Interviewer: What chemical problem does this site pose?

Designer: The target, a metal-binding protein from Legionella londiniensis, presents a helix, a loop and strands where acidic, basic and greasy side chains lie close together. An antibody Fv has to cover the greasy parts without stranding the charges. Every structure and binding effect here is a computer prediction, not a measurement.

Interviewer: These are the sequences, numbered sequentially along each chain.

Target: MKICLKTQALSRETVNVTADIMERMPVHVCAPCRLSCSFEVHKQDSYYLLFMDTKGTLSITCQRCAHPFEYEYHHKTELAVCDSDSTAERLMEQFDCMVIENTQINLLDILTDDLHLFLPEKHEDIQHCHTEIREYLKA

Starting antibody: VH: QVKLQQSGAEFVKAGASVKLSCKTSGYDITSSAMHWVKQSPGQGLEWIGEINPKFEVTNYNQKFKGKATLTVDKSSSTAYMHLNSLTSEDSAVYYCTSRLGEVDSWGQGTTVTVSS VL: DIELTQSPLSLPVSLGDQASISCTSSQSLGADFDDSDLHWYLQKPGQSPKLLIYTISNRASGVPDRFSGSGSGTDFTLKISRVEAADLGIYFCSQTSQTGITFGGGTKLEIK

Structure prediction before any mutation:
Amino acid sequence: MKICLKTQALSRETVNVTADIMERMPVHVCAPCRLSCSFEVHKQDSYYLLFMDTKGTLSITCQRCAHPFEYEYHHKTELAVCDSDSTAERLMEQFDCMVIENTQINLLDILTDDLHLFLPEKHEDIQHCHTEIREYLKA
Amino acid sequence: QVKLQQSGAEFVKAGASVKLSCKTSGYDITSSAMHWVKQSPGQGLEWIGEINPKFEVTNYNQKFKGKATLTVDKSSSTAYMHLNSLTSEDSAVYYCTSRLGEVDSWGQGTTVTVSS
Amino acid sequence: DIELTQSPLSLPVSLGDQASISCTSSQSLGADFDDSDLHWYLQKPGQSPKLLIYTISNRASGVPDRFSGSGSGTDFTLKISRVEAADLGIYFCSQTSQTGITFGGGTKLEIK
């Protein structure tokens, strides 16, 4: 899913898409992974700002107890998209940065990278894990 | 049908502030930027700025930074423009406008008259 | 900042005449980027501006084919092949860039 940054910044429109992520998924996330994403692109003097609001209900295999649980994923992404390392270095104190050679990005790659960074690997509270693993840990 | 309905005329003293409204109907206000435009007596159109309602990102013409503040209330589908420290040079007709695809919609305009 | 200069400022015509309005930009609008989003508006007396032509040459919905837009780089033209009474008013060119919007100073189309 390629996005032309120039076209999006010119349009001033908020785009709503549904993305099915099938490749490069975290091993603990059950396929298919369907996300809904709203995004906008805004031009700054020498870079673009990409805003994303992504949601989905995901099935995650807990890496502690090996049982699946549903996770309500909701993540907001704010990226500065630059055409040079020097611009990115200047902006890294304010923004997460991406350097590209042209004005196109792949939205699926960004969404997939966010899954790797921000999804939990296990139940947030061990008390939600399957009873058998809890009993083993106590013994 | 897309419709932009602006608030009524304002008669205010120099130094005061005013808040203009632009109510949308017939489309989702979060789908596209809302722009504000000033028309001075005798013709000229000047772009004041824009607000992208989903993420509430604003972008202003340098001339209007500090003068105008753009906001949106998504629950009422209404965009607002606040003008501060009014002078006679702020007396004008103010329009809201938005484009969705090929459809370009303008409000009817709000006249602001600033008295000394 | 991109500036748009319109010519003429006033264009007196007789009904049925051809009219031509020029818009010159201080910078090229479409060289290596999708910056050729140049538009034309008509504002009739007592009304809001209305879109006539978008992206140089595309007529907005309901606009008669006697209106045409053309141009590239810095020079753009709006032509009206046969002026009617409904065409009288002020014409504005406008550019939408990635960072903002600029309007031309306007051209008043009026009866001789």

The first step is light-chain G100H, at a CDR-L3 glycine that only grazes target R12. Is the variant going to bind worse?

Designer: Yes, far worse by prediction, so the starting design stays. No reliable bound arrangement emerges. The loop may need glycine's flexibility, or lack room for a ring.

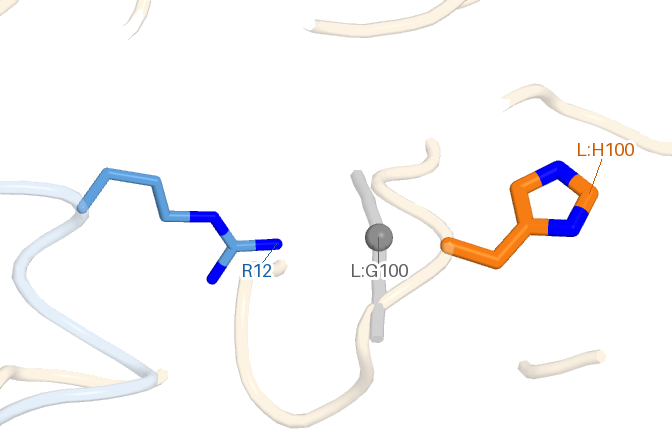
Light-chain G100H near target R12, overlaid on the earlier pose, with the old side chain gray, the new one orange and target residues blue. Dashes in these pictures mark polar contacts in a single prediction; the text follows the consensus of the predictions, so the two can differ.

Interviewer: Next is heavy-chain K54L + light-chain F33Y + light-chain Q98E. K54, in CDR-H2, lies against target T14 and forms a salt bridge with D53. F33, in CDR-L1, brushes target K6. Q98, in CDR-L3, contacts target K6, A9, L10, K43 and Y48, hydrogen bonding to the last. Good or bad for binding?

Designer: Bad, with a large predicted loss, and the set is dropped. The complex is too uncertain to read. Leucine cannot form the salt bridge, but no single mutation can be blamed.

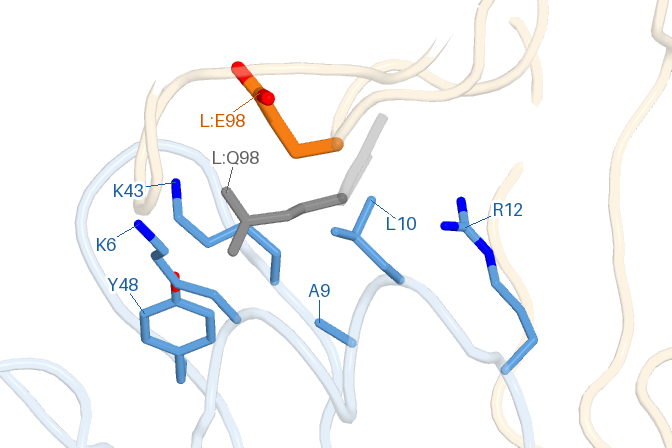
Light-chain Q98E overlaid on the earlier pose, with target K6, A9, L10, R12, K43 and Y48.

Interviewer: Does binding survive light-chain F33D intact, replacing that light touch on target K6 with an acid?

Designer: No, it is predicted to weaken sharply, and F33 stays. There is no trustworthy pose, and so marginal a contact doesn't explain the loss.

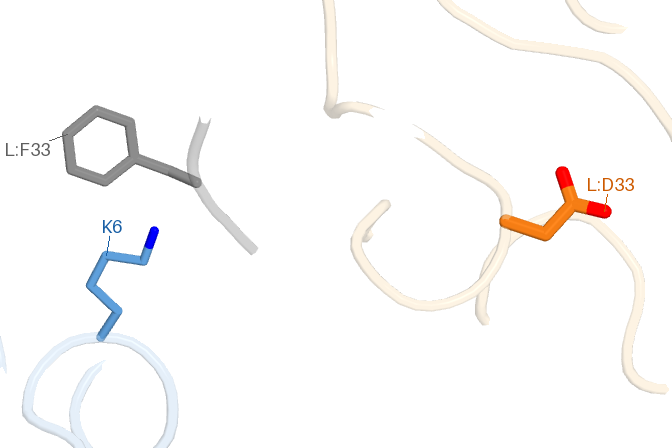
Light-chain F33D overlaid on the earlier pose, beside target K6.

Interviewer: Comment on whether light-chain Q98E alone favours binding. The glutamine spans the target's helix and its strand residues K43 and Y48.

Designer: It disfavours predicted binding and is rejected. The docking becomes uncertain. Nearby lysines might seem to invite an acid, but glutamate cannot donate hydrogen bonds and is costly to bury, which may matter more.

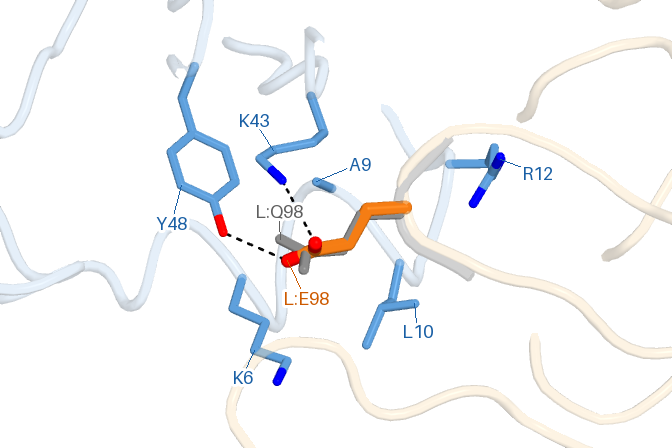
Light-chain Q98E with target K6, A9, L10, R12, K43 and Y48.

Interviewer: Heavy-chain F55, in CDR-H2, rests on target S38, F39, E40, F51, M52 and D53. Will F55H bind worse?

Designer: Yes, the prediction is far worse, so phenylalanine stays. The antibody finds no settled position. A smaller, more polar ring probably covers these strands poorly.

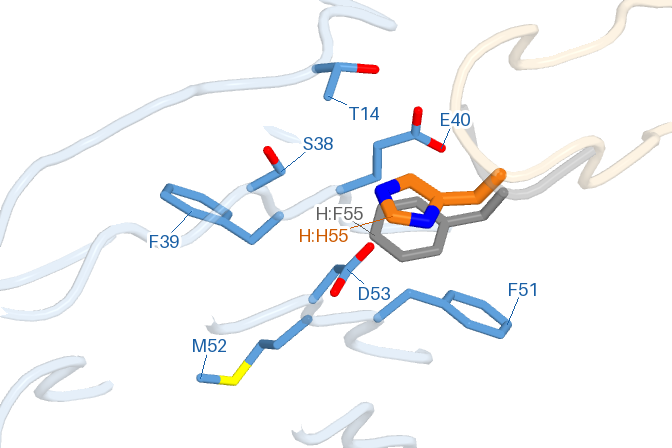
Heavy-chain F55H overlaid on the earlier pose, with target T14, S38, F39, E40, F51, M52 and D53.

Interviewer: Good or bad: heavy-chain R99P, where the CDR-H3 arginine hardly reaches target E13?

Designer: Bad, by a wide computed margin, and it is discarded. No dependable complex appears. Proline restricts the backbone and removes its amide hydrogen, so it may distort the loop.

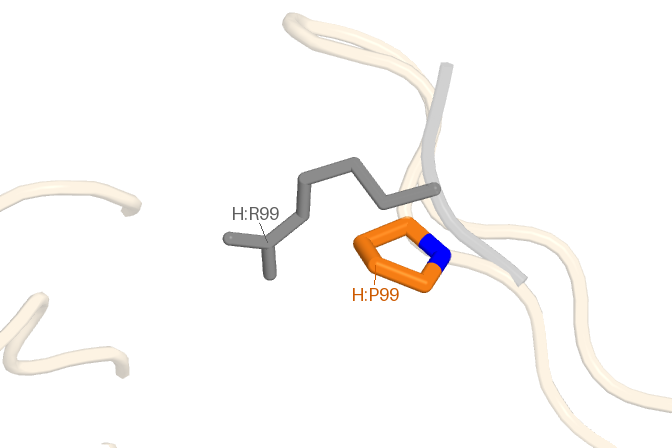
Heavy-chain R99P overlaid on the earlier pose, with no target residue close enough to draw.

Interviewer: Heavy-chain V57, in CDR-H2, sits against target H42 and F51. Does binding survive V57E?

Designer: No, predicted binding falls steeply, and the starting design remains the best design so far. The pose is unresolved. A carboxylate presumably suits neither the F51 ring nor the nearby target E40.

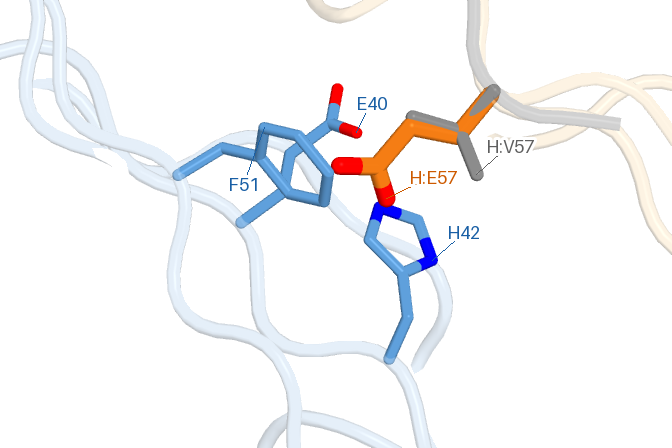
Heavy-chain V57E overlaid on the earlier pose, with target E40, H42 and F51.

Interviewer: Comment on heavy-chain K54Y + light-chain A31D + light-chain S97T. K54 has its salt bridge to target D53 and contact with T14. A31, in CDR-L1, has no lasting contact, and S97, in CDR-L3, makes a backbone hydrogen bond to target R12.

Designer: The set favours binding in the prediction, and all three mutations carry forward. Y54 lies against target T14, S38 and D53, hydrogen bonding to D53. T97 keeps the backbone bond, D31 makes no stable contact, and light-chain Q98 loses target L10. Tyrosine plausibly adds surface while still satisfying the acid, but the credit belongs to the group.

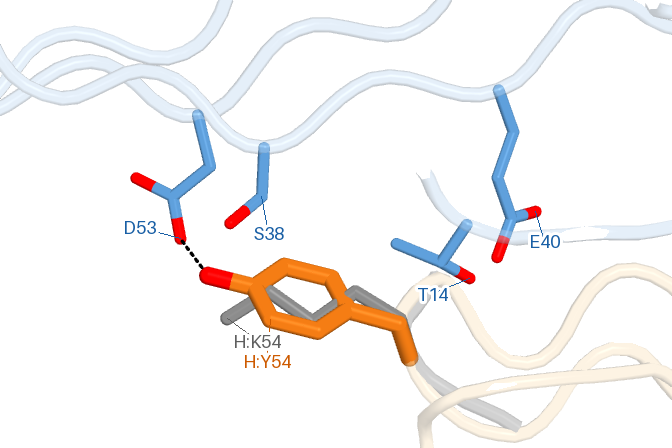
Heavy-chain K54Y with target T14, S38, E40 and D53.

Interviewer: On that design, is heavy-chain F55L going to bind worse? It replaces the ring lying across the target's strands.

Designer: Yes, far worse as modelled, and it is dropped. No convincing pose results. Histidine is aromatic and leucine is greasy, yet neither substitutes, suggesting that the site wants a broad ring that is also nonpolar.

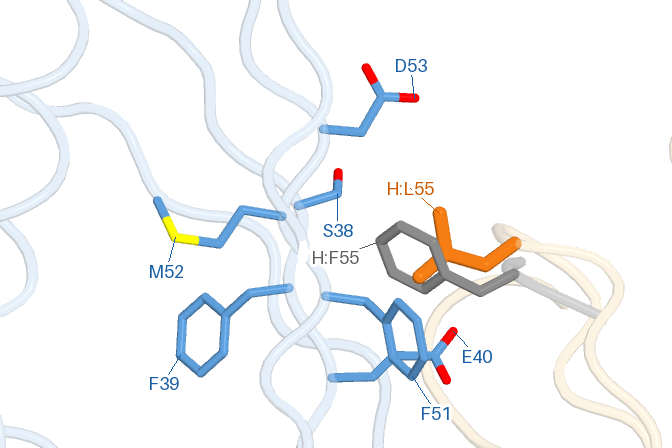
Heavy-chain F55L with target S38, F39, E40, F51, M52 and D53.

Interviewer: Light-chain F33 now skims target K6 and K43. Good or bad in this background: F33D?

Designer: Good, the prediction says, giving a new best design so far. D33 just brushes K6, with no salt bridge. The same mutation was very damaging in the starting design, so its effect seems to depend on the intervening changes. The contacts don't reveal how.

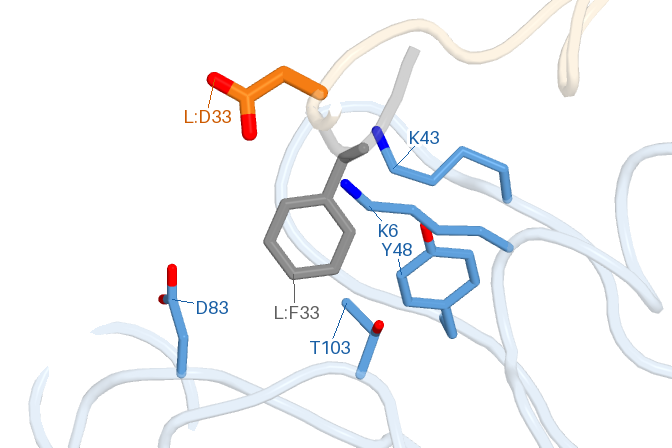
Light-chain F33D with target K6, K43, Y48, D83 and T103.

Interviewer: Does binding survive heavy-chain S32Y? This CDR-H1 serine lightly touches target R12 and E13.

Designer: No, it weakens in the model, and serine stays. Tyrosine presses against E13 and light-chain Q98 regains target L10, while heavy-chain G101 loses its backbone hydrogen bond to E13. The bulky ring may crowd the target's loop.

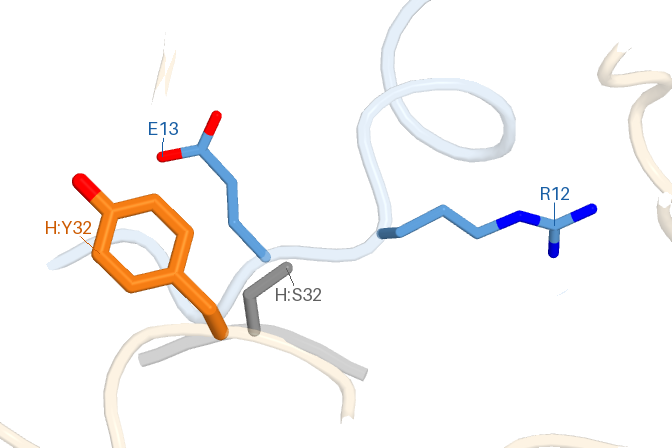
Heavy-chain S32Y with target R12 and E13.

Interviewer: Comment on light-chain D33N, which neutralises the acid at the fringe of target K6.

Designer: It neither favours nor disfavours predicted binding, so D33 stays. Asparagine holds no persistent contact. That suggests the negative charge isn't what made aspartate useful.

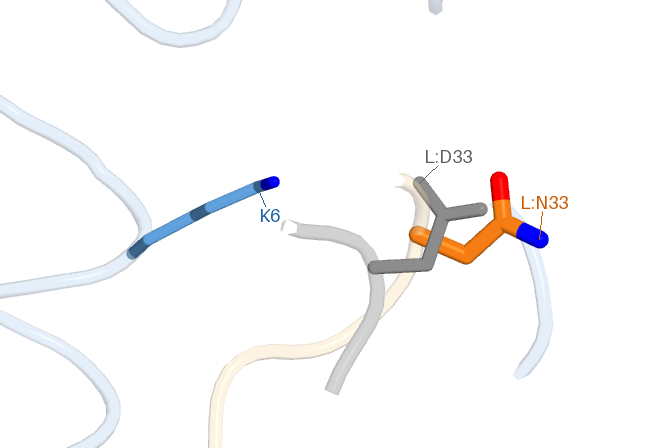
Light-chain D33N beside target K6.

Interviewer: Light-chain D37, in CDR-L1, is in faint contact with target L10. Will D37A bind worse?

Designer: No, it is predicted to bind better, and it is kept. Alanine makes no regular contact, and heavy-chain G101 loses its backbone bond to target E13. Removing a charge beside a leucine may ease the cost of shedding water, though no new contact accounts for the gain.

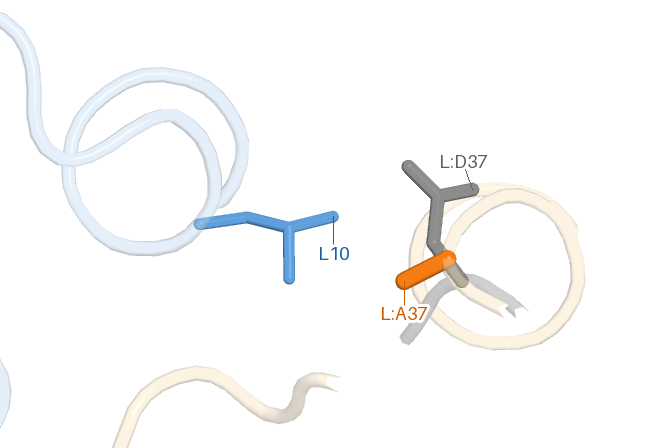
Light-chain D37A near target L10.

Interviewer: With that alanine in place, is heavy-chain S32Y good or bad? The serine still only grazes target R12 and E13.

Designer: Bad again by prediction, and it is left out. Tyrosine leans on E13, and light-chain Q98 gains a backbone hydrogen bond to target R12. The G101 bond is already absent, so its loss cannot explain both results. Crowding remains plausible.

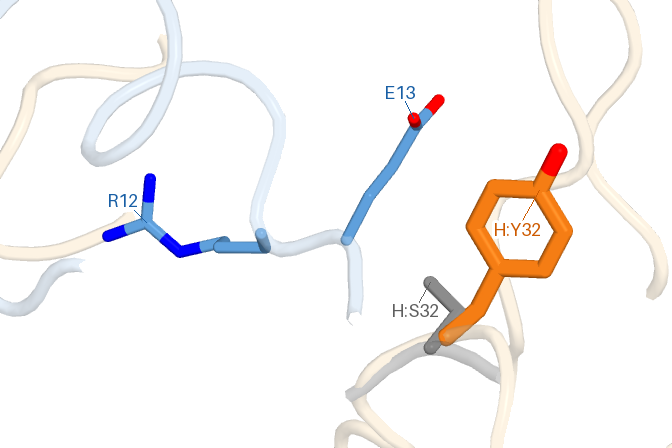
Heavy-chain S32Y beside target R12 and E13.

Interviewer: Does binding survive heavy-chain Y54L? The tyrosine covers target T14, S38 and D53 and hydrogen bonds to D53.

Designer: No, computed binding weakens greatly, so tyrosine stays. Leucine only skims target T14, S38 and E40, and heavy-chain F55 loses S38. Heavy-chain L100 and G101 pick up target E13, and light-chain Q98 bonds to R12, without making up the loss. Lysine and tyrosine both offer D53 a hydrogen bond donor, which leucine lacks, and that is probably part of the reason.

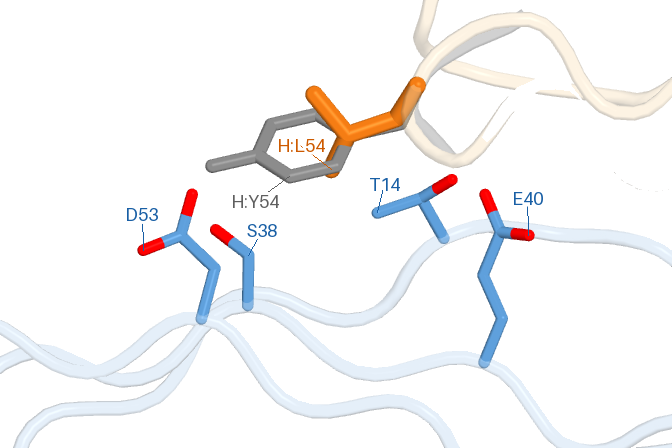
Heavy-chain Y54L with target T14, S38, E40 and D53.

Interviewer: Which design is best overall?

Designer: The one carrying heavy-chain K54Y and light-chain A31D + F33D + D37A + S97T. It is predicted to bind far better than the start, with a confidently modelled interface.

Final antibody: VH: QVKLQQSGAEFVKAGASVKLSCKTSGYDITSSAMHWVKQSPGQGLEWIGEINPYFEVTNYNQKFKGKATLTVDKSSSTAYMHLNSLTSEDSAVYYCTSRLGEVDSWGQGTTVTVSS VL: DIELTQSPLSLPVSLGDQASISCTSSQSLGDDDDDSALHWYLQKPGQSPKLLIYTISNRASGVPDRFSGSGSGTDFTLKISRVEAADLGIYFCSQTTQTGITFGGGTKLEIK

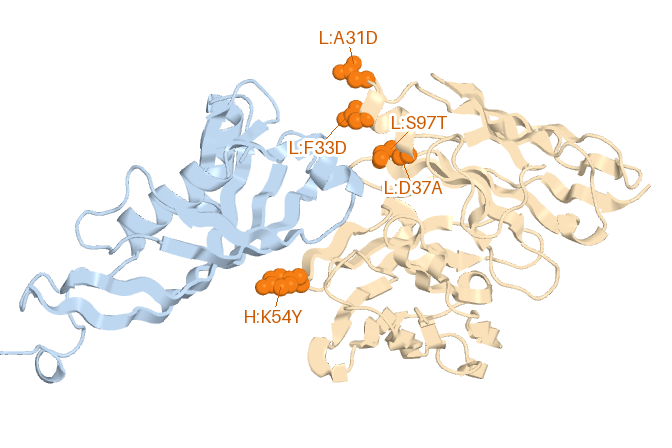
The final complex, with the target pale blue, the antibody pale orange and side chains that differ from the start as orange spheres.

Interviewer: What does this target want from a binder?

Designer: On the target's strands, the predictions favour heavy-chain F55 as a broad nonpolar ring, V57 as a small greasy partner for target H42 and F51, and Y54 as a ring that donates a hydrogen bond to target D53.

The target's loop is held by backbone hydrogen bonds from heavy-chain T30, S31 and A33 and light-chain T97, plus a salt bridge from heavy-chain E50 to target R12, though those bonds go largely untested. Neutral light-chain Q98 links the target's helix to K43 and Y48. At the edge, the predictions favour alanine at light-chain 37 and, in the later background, aspartate or asparagine at light-chain 33.

They disfavour acids at heavy-chain 57 and light-chain 98, bulky rings at heavy-chain 32 and light-chain 100, proline at heavy-chain 99, leucine at heavy-chain 54, and leucine or histidine at heavy-chain 55.